# Shaping a minibinder against a Microviridae nonstructural protein

An aspartate stands out on this target, a nonstructural protein from Microviridae sp. It sits just past the end of a helix, offering a charged hydrogen-bond partner beside a largely hydrophobic surface.

Target sequence: MKHQVLSVYDSKAKAFAQPFFTANREIALRAFAAAVNDRELLVGKFPQDYTLYLLGEFDDELGGINMLPQPENLGLAANFKTE

Starting 94-residue minibinder: SKKLIKKVMKALSGVTSKDIKRTFVNVMKKLKDDALREVLKAAKKKGKPGKRVAFKILKFAAREGVKISEDDAAILEFLANWDALYDPGDDDNQ

Co-folded model of the target and the binder:
Amino acid sequence: MKHQVLSVYDSKAKAFAQPFFTANREIALRAFAAAVNDRELLVGKFPQDYTLYLLGEFDDELGGINMLPQPENLGLAANFKTE
Amino acid sequence: SKKLIKKVMKALSGVTSKDIKRTFVNVMKKLKDDALREVLKAAKKKGKPGKRVAFKILKFAAREGVKISEDDAAILEFLANWDALYDPGDDDNQ
């Protein structure tokens, strides 16, 4: 199975957070949106500062990580807020 | 039991996302009452109860062989393990 490898970029810290893994990108988008819509979490408090990126995939049969040539921008946290 | 789940959710007043709350309920409905009592203890402690409760739910779901959907698992793992979500000044229990 190939897991998606993702991270969130913090523009104030100028750093990517530790990576996380989901079965596919749509699960990652929904989980990130859930966190962004919590007013007590940093991505919800400062959604203008955080951007979700896809980094690559992890193959759990071969033990290999296949990185994208560059991180793929999946959206600014502010774009996931609902009213 | 539904009573224990309601007590846990009441203690989690600092969790505001509807999707996160739904995930907590979805998985807790499948746990035995002994596990729910431990989750309730974790929910009542100071600090970031959402992180602690997510960790306990994952732990007991694994021990009891409870199947968690991929969406619910992603949210729980995010909350339990991803420290970048939390303001470092608010958790005195670490």

All structures and effects described here come from a structural model, so they are plausible predictions that no measurement has verified. Changes are always made to the binder.

## 1. Isoleucine in place of Thr16, threonine in place of Ser17

Both original loop residues hydrogen-bond to that aspartate, Asp38, and to the target backbone, Thr16 at Arg39 and Ser17 at Ala34. Predicted affinity falls sharply. No reliable bound arrangement emerges, perhaps because the polar network is disturbed, though either change could be responsible.

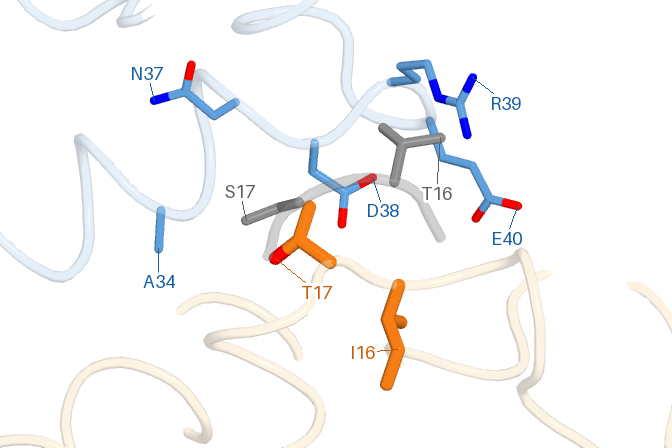
Ile16 and Thr17 (orange) replace Thr16 and Ser17 (gray) near target Ala34, Asp38 and Arg39 (blue). Throughout, dashed lines are the polar contacts of just the one model drawn; only those that persist from model to model count as bonds in the text.

## 2. Glutamate in place of Asp19, phenylalanine in place of Leu85

Asp19, in helix 2, rests against target Ala34. The loop residue Leu85 touches target Leu41 and Val43 and shares a backbone hydrogen bond with Leu42. The result is a large predicted loss. With the mutant's placement uncertain, contacts cannot explain it.

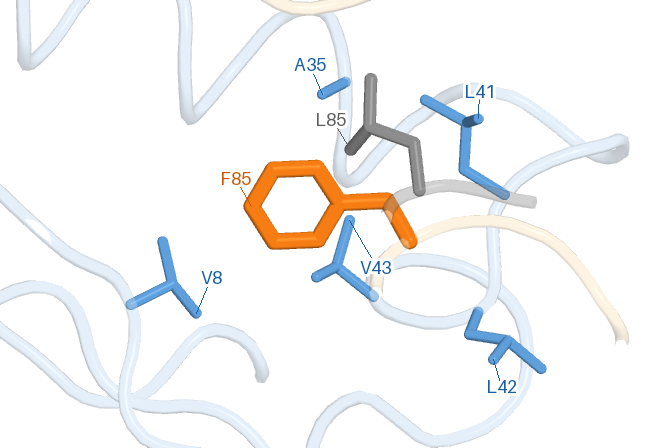
Phenylalanine in place of Leu85, with target Leu41, Leu42 and Val43.

## 3. Histidine in place of Gly14, tryptophan in place of Asp71

Gly14, in a loop, grazes target Asp38 and Glu40, while Asp71 in helix 5 forms a salt bridge with target Arg30. The modelled interface deteriorates greatly. His14 meets target Glu40, and Trp71 covers target Glu26, Ile27 and Arg30, but this packing may not repay the lost charge pair.

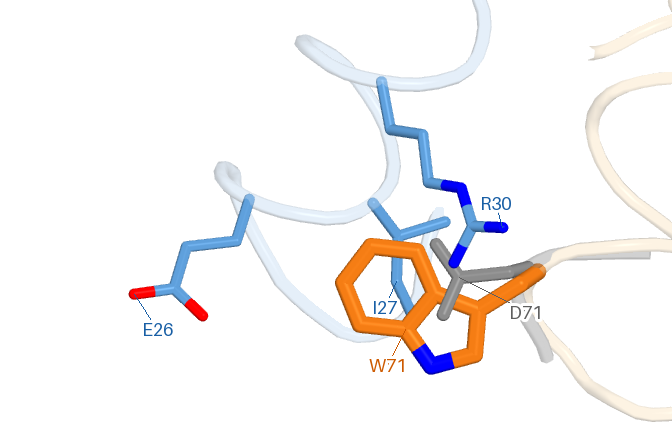
Tryptophan in place of Asp71, with target Glu26, Ile27 and Arg30.

## 4. Aspartate in place of Glu77, glutamine in place of Trp82

Glu77, in helix 5, has no lasting target partner. The loop residue Trp82 lies against target Val8, Ala17, Gln18 and Phe20, hydrogen-bonding to the Gln18 backbone. The pair is predicted to boost binding greatly, and both changes are carried forward.

Gln82 keeps that hydrogen bond, and binder Phe78 now reaches target Val8. Binder Asn81 loses its bond to target Gln18, and binder Thr16 its side-chain bond to target Asp38. Removing the bulky ring may let neighbors settle into the hydrophobic surface, although neither change is tested alone.

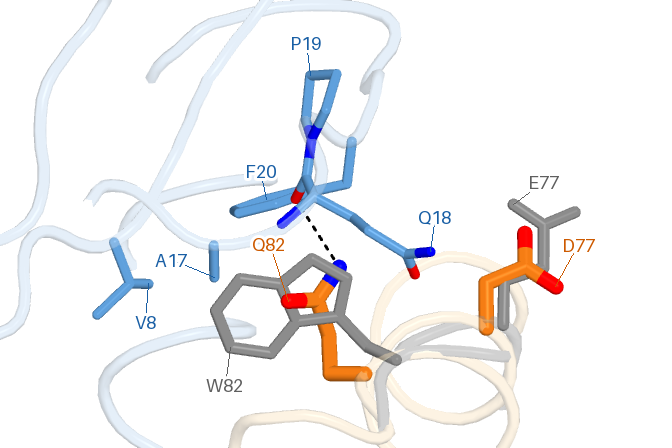
Glutamine in place of Trp82 and aspartate in place of Glu77, with target Val8, Gln18 and Phe20.

## 5. Phenylalanine in place of Glu70, glutamine in place of Asp90

In the best design so far, Glu70 of helix 5 touches target Ile27, and the loop residue Asp90 pairs with target Lys45. Predicted affinity drops steeply. Phe70 merely keeps the same partner, while Gln90 gives up the salt bridge and binder Asp19 leaves target Ala34. Either loss could contribute.

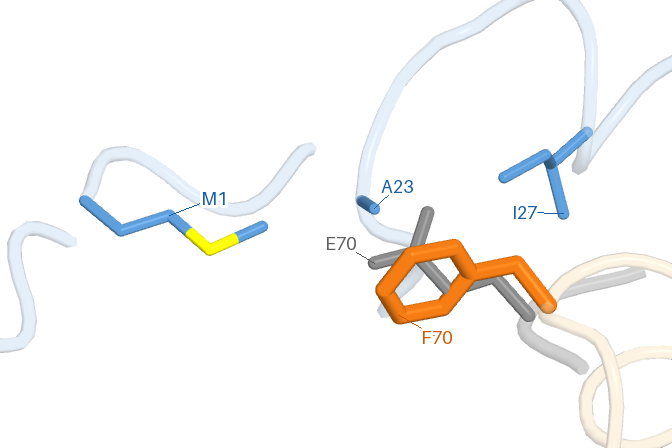
Phenylalanine in place of Glu70, with target Ala23 and Ile27.

## 6. Glutamine in place of Phe78, methionine in place of Asp87

Phe78, in helix 5, nestles among target Val8, Phe20, Phe32 and Ala35. Asp87, in the following loop, touches target Leu42 and forms a salt bridge with Lys45. A large predicted loss follows, leaving no trustworthy complex. Polar glutamine probably suits that hydrophobic pocket poorly, but methionine may share the blame.

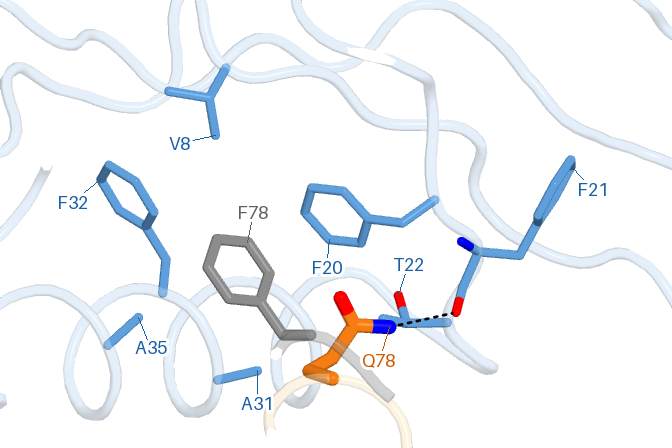
Glutamine in place of Phe78, with target Val8, Phe20, Phe32 and Ala35.

## 7. Arginine in place of Gly14, asparagine in place of Tyr86

Gly14 brushes target Asp38, and the loop residue Tyr86 leans on target Glu40 and Leu41. These changes are predicted to diminish binding greatly. Arg14 gains a salt bridge with Glu40, but Asn86 only skims target Leu41 and Leu42. Lost aromatic packing may outweigh the new charge pair.

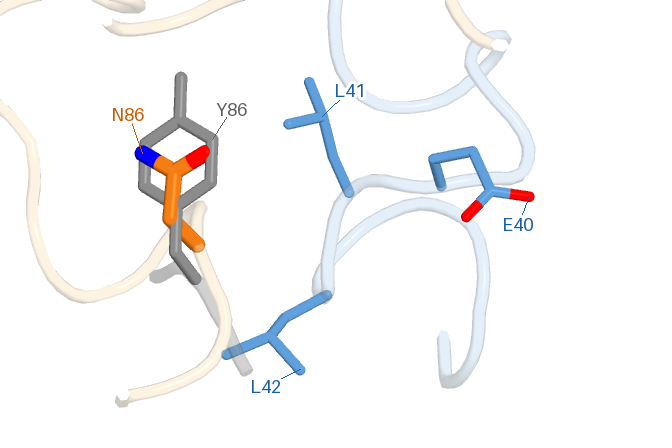
Asparagine in place of Tyr86, with target Glu40, Leu41 and Leu42.

## 8. Asparagine in place of Pro49, histidine in place of Leu85

Pro49, in helix 4, scarcely reaches target Glu40. Leu85 now contacts target Val8, Ala17, Val43 and Tyr50, retaining its backbone bond to Leu42. The modelled interface deteriorates severely. Neither new residue holds a contact, and binder Asp87 leaves target Leu42. Histidine may be too polar for this patch, though its effect is not isolated.

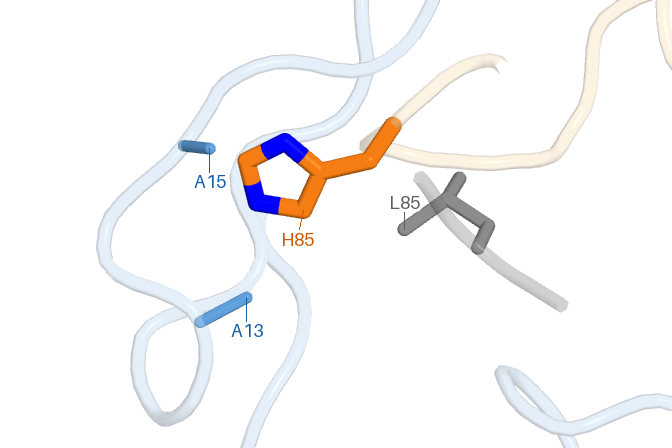
Histidine in place of Leu85, with the earlier binder overlaid on the new pose near target Ala13 and Ala15.

## 9. Leucine in place of Ser17

Ser17 sits against target Asp38 and hydrogen-bonds to the Ala34 backbone. Predicted affinity falls a long way. Leu17 touches target Asn37 instead, and binder Thr16 loses its bonds to target Asp38 and Arg39. Some added packing elsewhere does not compensate, suggesting that a small hydroxyl side chain helps seat this loop.

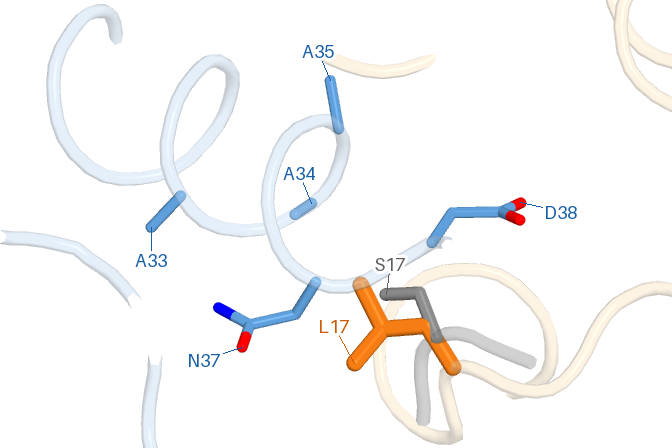
Leucine in place of Ser17, with target Ala34, Asn37 and Asp38.

## 10. Arginine in place of Tyr86

Tyr86 covers target Glu40 and Leu41. This single change brings a heavy predicted loss. Arg86 only grazes target Asp10, and binder Gln82 and Leu85 lose their bonds to the target backbone. As with asparagine, the absence of the ring may leave the loop unsupported.

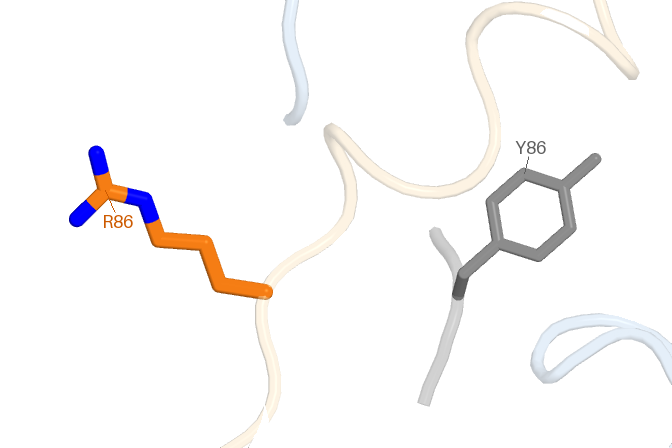
Arginine in place of Tyr86, with the earlier binder overlaid on the new pose.

## 11. Tryptophan in place of Phe78

Phe78 occupies the pocket lined by target Val8, Phe20, Phe32 and Ala35. The change is predicted to diminish binding sharply. Trp78 keeps those partners and adds target Ala31, yet binder Thr16 loses its bonds to target Asp38 and Arg39. The larger ring may shift the binder, spoiling the fit elsewhere.

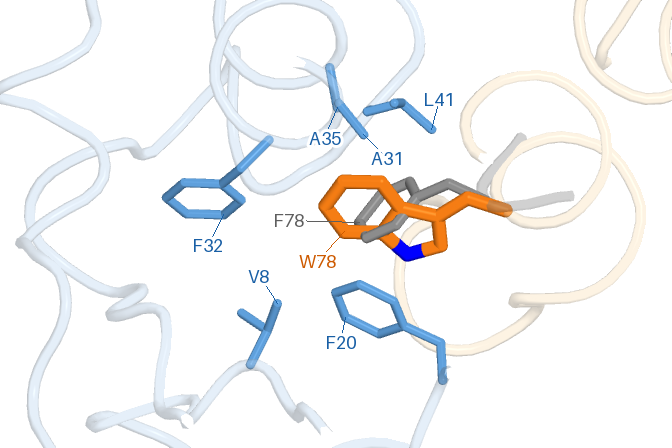
Tryptophan in place of Phe78, with target Phe20, Ala31 and Phe32.

## 12. Tyrosine in place of Leu85

The Leu85 side chain meets target Val8, Ala17, Val43 and Tyr50. Predicted affinity falls markedly. Tyr85 keeps the backbone bond to target Leu42 but gives up Val43 and Tyr50, and binder Thr16 again loses its hydrogen bonds. Together with the phenylalanine and histidine mutants, this suggests that rings fit poorly here.

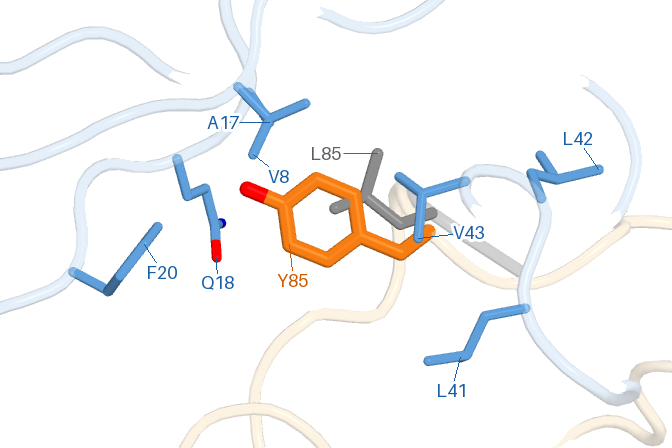
Tyrosine in place of Leu85, with target Val8, Ala17, Leu42 and Val43.

## 13. Aspartate in place of Thr16, phenylalanine in place of Asp19

Thr16 hydrogen-bonds to target Asp38 and Arg39, while Asp19 touches target Ala34. The predicted loss is large. Phe19 spans target Ala34 and Asn37, but Asp16 disengages. Repulsion from target Asp38 is plausible, although the two changes cannot be separated.

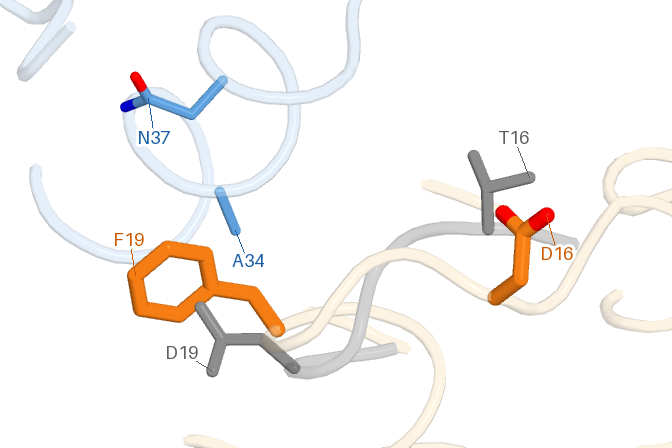
Aspartate in place of Thr16 and phenylalanine in place of Asp19, with the earlier binder overlaid on the new pose near target Ala34 and Asn37.

## 14. Phenylalanine in place of Ala84

The loop residue Ala84 makes only glancing contact with target Leu42. Predicted affinity rises, and this mutant becomes the best design so far. Phe84 takes up target Val8, Ala17, Val43 and Tyr50, while binder Leu85 shifts to target Leu41 and Val43. The ring probably buries more hydrophobic surface, outweighing binder Asp87's loosened contact with Leu42.

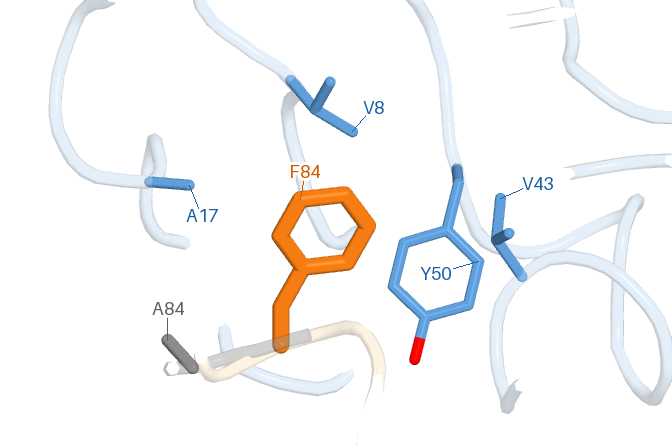
Phenylalanine in place of Ala84, with target Val8, Ala17, Val43 and Tyr50.

## 15. Proline in place of Asp87

Asp87 now just brushes target Leu42. Predicted affinity is essentially unchanged, so aspartate stays. Pro87 does rest against Leu42, but that contact apparently offers little net benefit.

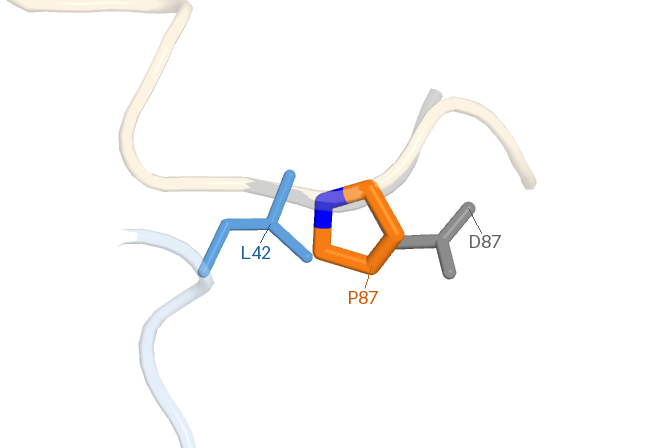
Proline in place of Asp87, with target Leu42.

## 16. Tryptophan in place of Ser17, threonine in place of Asp71

Ser17 hydrogen-bonds to target Ala34 and Asp38, and Asp71 pairs with target Arg30. The modelled interface deteriorates sharply. Trp17 finds no stable partner, Thr71 touches Arg30 without a salt bridge, and binder Thr16 stops packing against target Arg39. Bulk at position 17 and lost charge at 71 could both contribute.

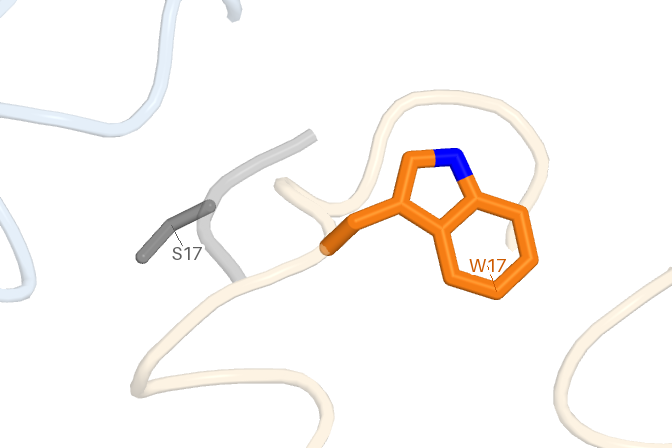
Tryptophan in place of Ser17, with the earlier binder overlaid on the new pose.

## What this target wants

The best design overall is mutant 14, which carries Asp77, Gln82 and Phe84. It shows a large predicted gain over the start, with a confidently modelled interface.

Final sequence: SKKLIKKVMKALSGVTSKDIKRTFVNVMKKLKDDALREVLKAAKKKGKPGKRVAFKILKFAAREGVKISEDDAAILDFLANQDFLYDPGDDDNQ

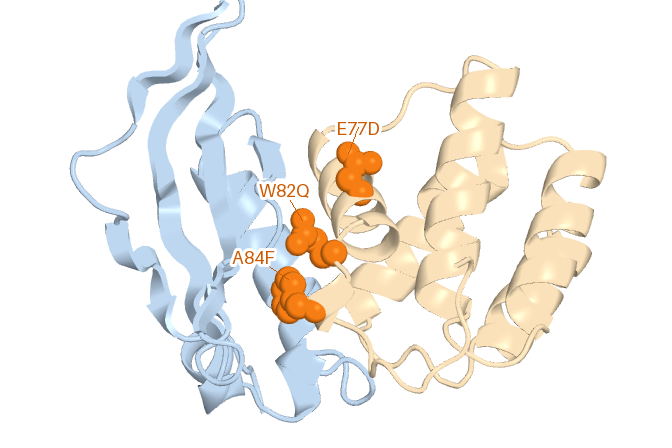
The final complex, with the target pale blue, the binder pale orange and the changed side chains as orange spheres.

The predictions favor a compact polar loop at target Asp38, with binder Thr16 and Ser17 supplying hydrogen bonds. Along the target helix, binder Ile20 and Ile75 provide hydrophobic packing, and an acid at 71 appears useful opposite target Arg30, though it is never changed alone.

On the hydrophobic face, they favor phenylalanine at binder positions 78 and 84, leucine at 85 with its backbone bond to target Leu42, and tyrosine at 86. Glutamine at 82 is favored together with aspartate at 77. They argue against bulk at 17, a larger or polar residue at 78, rings at 85, losing the ring at 86, and extra packing that costs the hydrogen bonds around target Asp38.